Engineer: The target is an excisionase-family DNA binding domain protein from Rhodomicrobium: MAQSTSEEKSPRFKPFFTVNELAARWGMSARHVRREIESGALQAHRFGKSIRIAAESVAIYEATRRT

The starting antibody Fv, numbered sequentially along each chain, is: VH: QVQLVQSGAEVKKPGASVKVSCKAFGYTSTNYVIHWVRQAPGQGLEWVGWILLKNGATNYAQKFQGRVTMTRDTSISTAYMELSRLRSDDTAVYYCARNDGKRRLGVALDYWGQGTMVTVSS VL: DIQMTQSPSSVSASVGDRVTIACRASQSIFLYLNWYQQRPGKAPQLLIYAADILQSGVPSRFSGSGSGTDFTLTINSLQPEDFATYYCQQSFGNSLTFGGGTKLEIK

Backbone model:
């Protein structure tokens, strides 16, 4: 959401997850998260050696995977 | 069913460290996450961080970076939170909590330990 | 971090009243908002997750609504056992943050 410049306590940012952070969110292994990325079920971006998953991508994934 | 049992109350002096334990019962997997949340007397809830038991990965709130260390011993299903260089404003009840891993609608903390009072005074 | 602002900080109401508590996020958190109840001397208990889904065992007089940045918790027909402090908490990002709490006092 857009912020009021004079009263906001934090800057705008787009949250992201590392693989380990997303594994923690789901209570699953890092291997499971990587397999979901490799299959294309979960959108992710590579920054050199690291993988970043936008929180919006996680929300889309979670909305489409119910069971 | 999951139950979280924490170690007993602690009284510490400024500059010391404290280590609180959280033992999980009714649980056989190491793929779960323990969150730590503290509450100073009369104040609100403050997230400290989490530890993933399987590999020991952690995520700490920025406020606690450099002073908090979370560890685990998977053989006894126990997570630990150690806070160093204590000061009087670290006086709080420290809770451990976890998310039921079957929920895929974000993290909701539906299992909480009983809390551990840590008092820091001269 | 995503900041969560609760209002009011406290409220007094009578048994049978309808009470609403507001929670505002510093950016969109979609539906990833939880509500907790904390009775004096007790650990918090989850009431509502994903903005509007009641946790098992929670009385139907509790309801949640909202999405994006603005959320409410509503208690219809307030009961004496509802004397407690209520917290919102976002679960959109990888760090959790709680609102400052709303203390509900029953007359």

Analyst: All structures and effects on binding here are computed predictions, presumably reasonable but not measured.

Engineer: In which direction does heavy-chain L105->V with light-chain Y32->K/F92->S push binding?

Analyst: Sharply downward, in the prediction. Light-chain Y32 lies against target A59 and E62 and hydrogen-bonds to E62, while light-chain F92 covers target P15, A55 and E56. Heavy-chain L105 only grazes the target. The variant has no reliable placement, plausibly because two aromatic rings disappear, though no mutation is isolated.

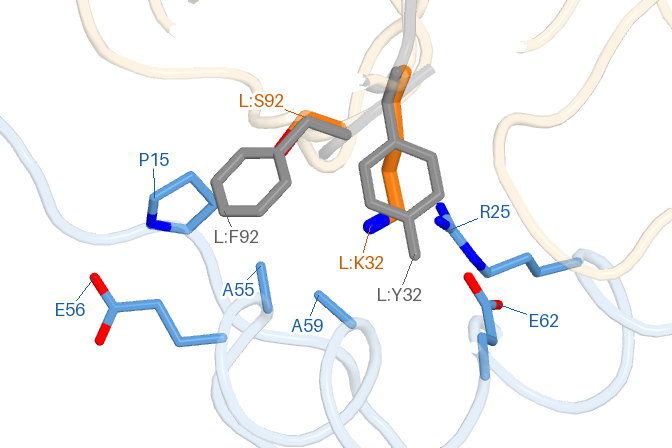
Light-chain F92->S/Y32->K is overlaid on the earlier pose near target P15, E56 and E62, with old side chains gray, new ones orange and target residues blue. Each close-up shows one of several predicted models, with close polar atoms joined by dashes; only those that persist from model to model count as bonds in the text.

Engineer: True or false: with light-chain N94->P, the antibody no longer binds as well as the starting design.

Analyst: False; predicted binding is about the same. Proline gives up asparagine's hydrogen bond to target E21, still touches F17 and E21, and adds F16. Heavy-chain N31 gains a bond to target G27, while light-chain Q27 loses one to target F13. These trades may cancel, and the start remains the incumbent.

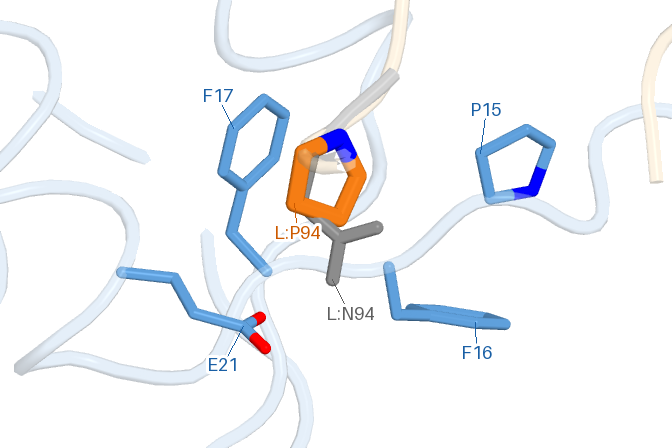
Light-chain N94->P is shown with target F16, F17 and E21.

Engineer: Rate heavy-chain V33->N/W50->L/V107->A as positive, negative, or null for affinity.

Analyst: Strongly negative, by prediction. Heavy-chain V33 and W50 both rest on target A24, W50 also meets target E21, and heavy-chain V107 brushes target R25. No dependable complex emerges, perhaps because smaller or more polar side chains cover the alanine poorly.

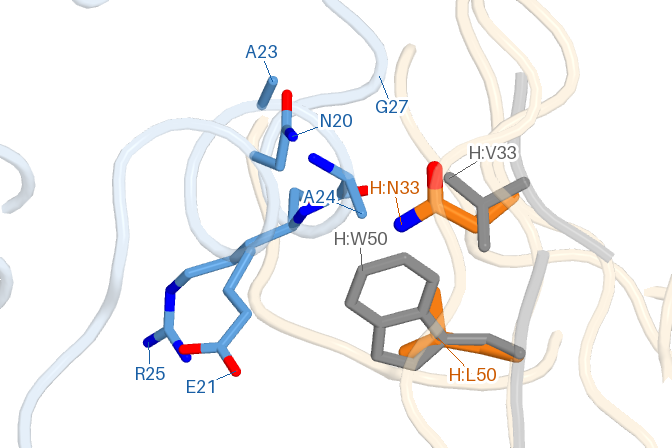
Heavy-chain W50->L/V33->N is overlaid on the earlier pose near target E21 and A24.

Engineer: Which way does light-chain Y32->F alone push binding?

Analyst: Downward, as modelled, with no trustworthy pose. Phenylalanine keeps the ring but lacks the hydroxyl that bonds to target E62, suggesting that this polar contact matters.

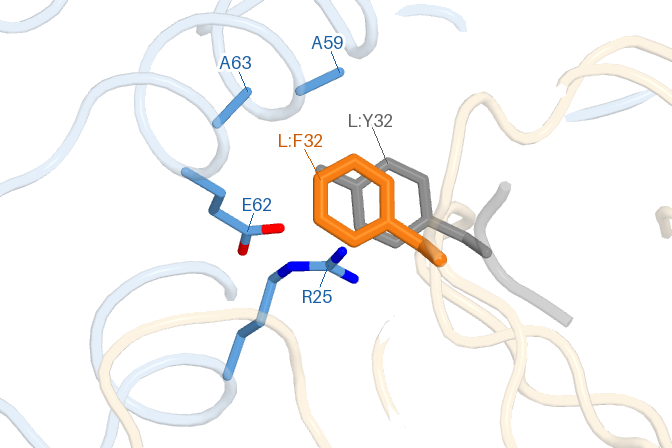
Light-chain Y32->F is shown with target A59 and E62.

Engineer: True or false: heavy-chain V33->I binds less well than the incumbent.

Analyst: True, it is predicted to bind less well. Valine sits against target A24, and isoleucine's extra carbon may crowd that spot, but the variant's placement is too uncertain to tell.

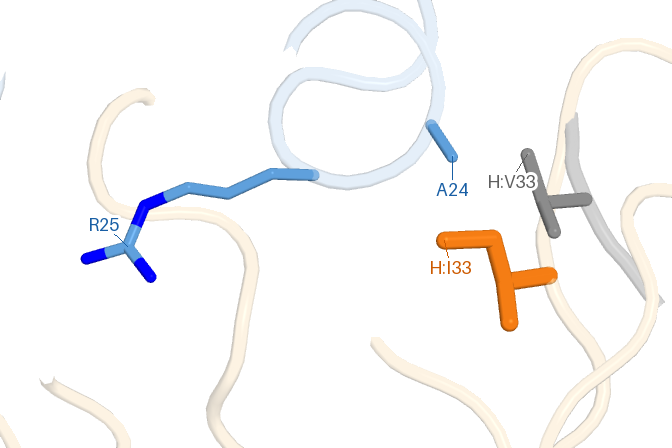
Heavy-chain V33->I is shown with target A24 and R25.

Engineer: Is light-chain S91->D, in CDR-L3, positive, negative, or null for affinity?

Analyst: Positive, the prediction says, and this becomes the incumbent. Both residues hydrogen-bond to target R25 through their backbone, so that bond doesn't explain the gain, though a negative charge may suit the arginine. Heavy-chain N31 gains a bond to the target G27 backbone, and light-chain Q27 loses its bond to target F13.

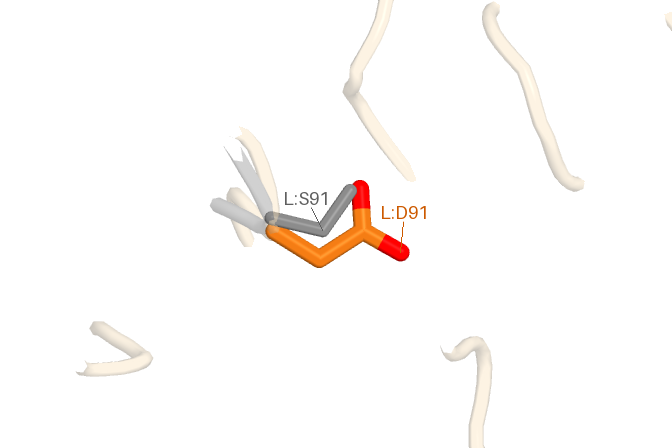
Light-chain S91->D is shown with no target residue close enough to draw.

Engineer: In which direction does heavy-chain L105->I with light-chain Y32->F/D91->K push binding?

Analyst: Far downward, as computed, leaving no credible pose. In the incumbent, heavy-chain L105 leans on target R66. The variant reshapes that leucine, removes the hydroxyl that bonds to target E62, and puts a positive charge at the position bonded to target R25. Any of these could contribute.

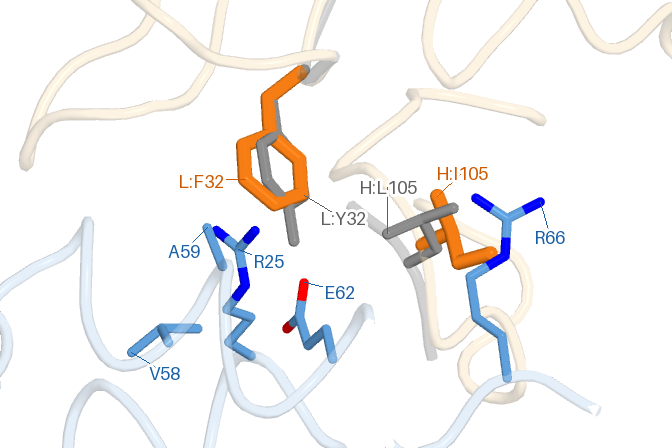
Light-chain Y32->F and heavy-chain L105->I are overlaid on the earlier pose near target E62 and R66.

Engineer: True or false: heavy-chain L52->F with light-chain Y32->G/D91->H falls short of the incumbent.

Analyst: True, predicted binding is much weaker, and the docking is unresolved. Heavy-chain L52, which touches target A24, grows bulkier, while the light chain loses its aspartate and the whole ring facing target A59 and E62. Their separate costs are unknown.

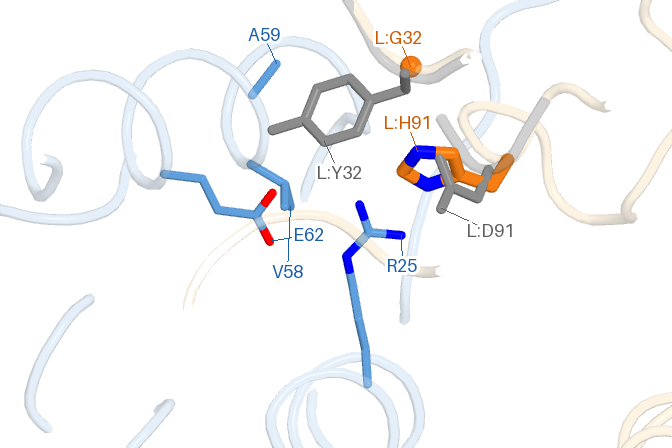
Light-chain Y32->G/D91->H is overlaid on the earlier pose near target R25, A59 and E62.

Engineer: Rate light-chain F30->L for affinity.

Analyst: Null is the expectation, so phenylalanine stays. Its ring lies on target E56 and A59, whereas leucine scarcely reaches A59. Heavy-chain R104 picks up target M28, so either that compensates or the ring contributes little.

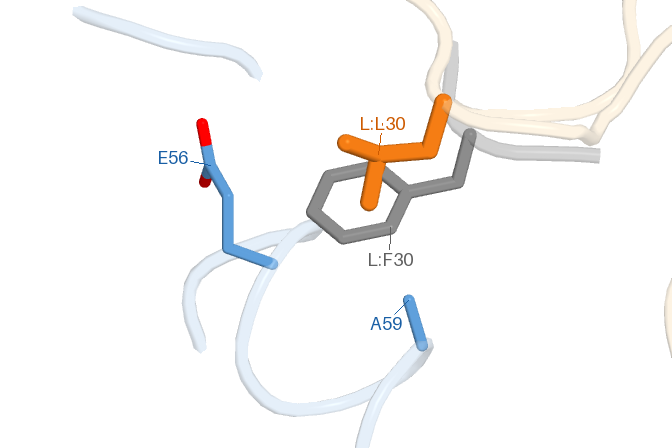
Light-chain F30->L is shown with target E56 and A59.

Engineer: Where does heavy-chain L52->Y/R104->K with light-chain N94->D push binding?

Analyst: Steeply downward, in the prediction. Beforehand, heavy-chain L52 meets target A24, heavy-chain R104 skims target Y61 and E62, and light-chain N94 bonds to target E21. Aspartate might repel that glutamate and tyrosine might crowd the alanine, but there is no reliable complex to settle it.

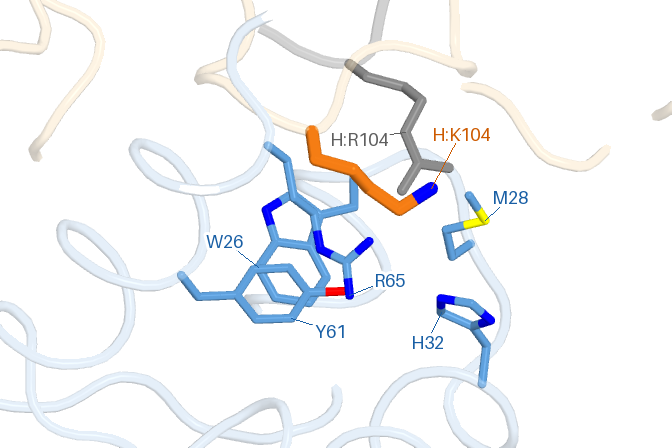
Heavy-chain R104->K is shown with target W26, M28, Y61 and R65.

Engineer: True or false: light-chain F92->M weakens binding relative to the incumbent.

Analyst: True, as modelled. Methionine keeps contact with target A55 and E56 but loses P15. Aromatic rings often sit well against proline, and a flexible chain probably substitutes poorly.

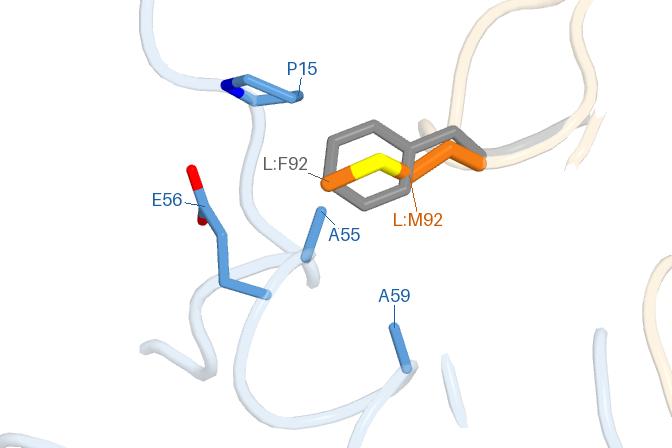
Light-chain F92->M is shown with target P15, A55 and E56.

Engineer: Rate light-chain N94->P again, now alongside light-chain D91.

Analyst: Positive for predicted affinity, and it is carried forward. Proline again adds target F16 to F17 and E21. This time heavy-chain N59 bonds to target E21, possibly replacing the bond that asparagine supplied. A mutation's value can depend on its background.

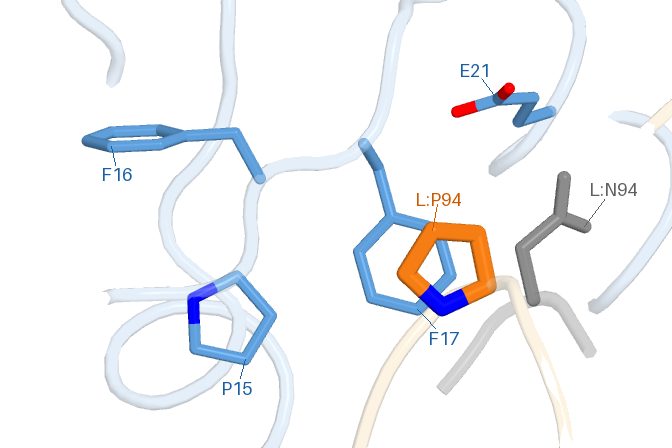
Light-chain N94->P is shown with target P15, F16, F17 and E21.

Engineer: In which direction does light-chain Y32->F push this incumbent?

Analyst: Downward again, by prediction. The ring still meets target A59 and E62, but its hydrogen bond is gone, and a new backbone bond from heavy-chain G106 to target E62 apparently doesn't compensate. Target E21 also loses heavy-chain N59 and light-chain P94, while heavy-chain R104 approaches the like-charged target R65.

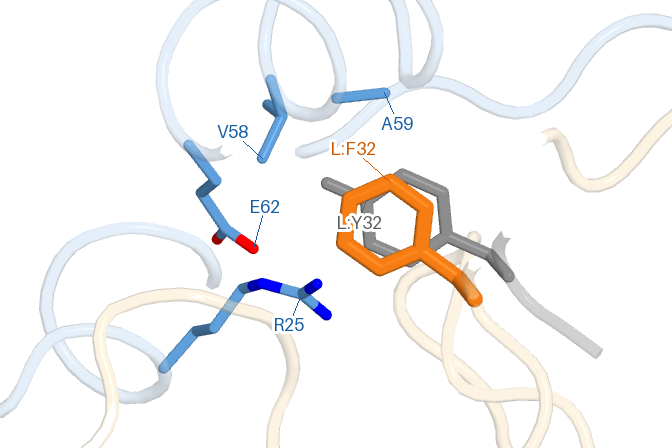
Light-chain Y32->F is shown with target R25, A59 and E62.

Engineer: True or false: with heavy-chain R104->W and light-chain Q27->Y/F92->Y, the antibody no longer binds as well.

Analyst: False; it is predicted to bind better and becomes the incumbent. In CDR-H3, heavy-chain R104 rests only on target R66, whereas tryptophan nestles among target W26, M28, Y61, E62 and R65, its backbone bonding to R66. A broad, neutral ring plausibly suits this partly hydrophobic patch bordered by arginines.

Light-chain Q27, bonded again to the target F13 backbone in the previous incumbent, gives way to a tyrosine lying on target K14 and P15. Light-chain Y92 keeps phenylalanine's contacts and adds a bond to the target E56 backbone. Target R66 also gains heavy-chain L105, light-chain L31 and a bond from light-chain Y32, while heavy-chain V107 leaves target R25. No single mutation can take the credit.

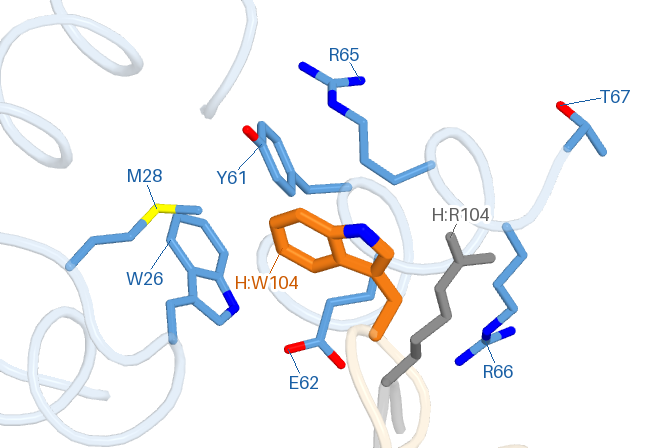
Heavy-chain R104->W is shown with target W26, M28, Y61, E62, R65 and R66.

Engineer: Positive, negative, or null for light-chain P94->V?

Analyst: Negative, as computed. Valine holds target F17 and E21 but misses F16, and light-chain Y92 loses its packing against target E56. Proline's rigid ring may shape CDR-L3 to serve both positions.

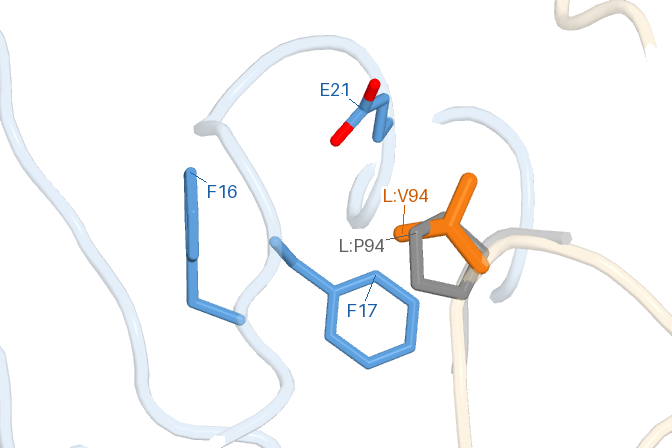
Light-chain P94->V is shown with target F16, F17 and E21.

Engineer: Which way does heavy-chain W50->L/L105->F with light-chain F30->Y move binding?

Analyst: Far downward, in the prediction. Heavy-chain L50 hardly reaches target A24, where tryptophan covers both E21 and A24, and heavy-chain F105 abandons target R66 for a glancing touch on E62. Light-chain Y30 trades packing for a bond to target E56. Despite new contacts from heavy-chain L52 and G106, heavy-chain N31 and N59 lose their bonds and V33 its packing, suggesting a broadly loosened interface.

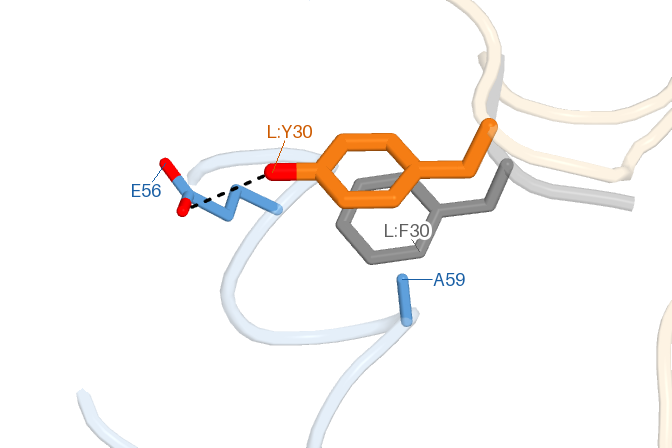
Light-chain F30->Y is shown with target E56 and A59.

Engineer: True or false: heavy-chain Y32->A, in CDR-H1, binds less well than the incumbent.

Analyst: False; expected binding is about equal, and the incumbent stays. Unlike light-chain Y32, this tyrosine has no consistent contact with the target, and neither does alanine.

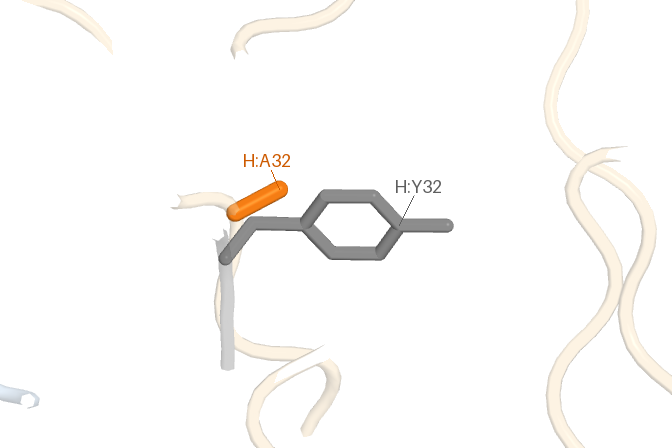
Heavy-chain Y32->A is shown with no target residue close enough to draw.

Engineer: Which design is best overall?

Analyst: The one with heavy-chain R104->W and light-chain Q27->Y/S91->D/F92->Y/N94->P, which has a confidently modelled interface and is predicted to bind far better than the start: VH: QVQLVQSGAEVKKPGASVKVSCKAFGYTSTNYVIHWVRQAPGQGLEWVGWILLKNGATNYAQKFQGRVTMTRDTSISTAYMELSRLRSDDTAVYYCARNDGKRWLGVALDYWGQGTMVTVSS VL: DIQMTQSPSSVSASVGDRVTIACRASYSIFLYLNWYQQRPGKAPQLLIYAADILQSGVPSRFSGSGSGTDFTLTINSLQPEDFATYYCQQDYGPSLTFGGGTKLEIK

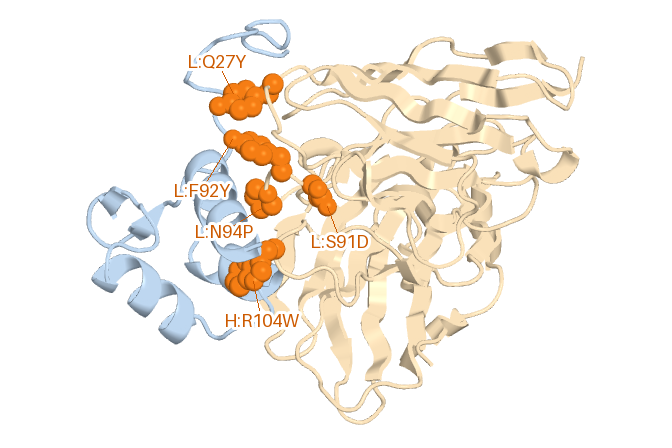
The final complex shows the target pale blue, the antibody pale orange and side chains that differ from the start as orange spheres.

Engineer: What does this target want from a binder?

Analyst: On the light chain, the predictions favor tyrosine at 32 to bond with target E62, an aromatic ring at 92 over target P15, aspartate at 91 by target R25 and, with that aspartate, proline at 94 against target F16 and F17. On the heavy chain, they favor V33 and W50 over target A24, and tryptophan at 104 among target W26, M28 and Y61, though the evidence for both tryptophans comes from combined mutations.

They argue against removing the light-chain Y32 hydroxyl, replacing the ring at light-chain 92, or enlarging heavy-chain V33. Light-chain 30 and heavy-chain 32 appear more forgiving.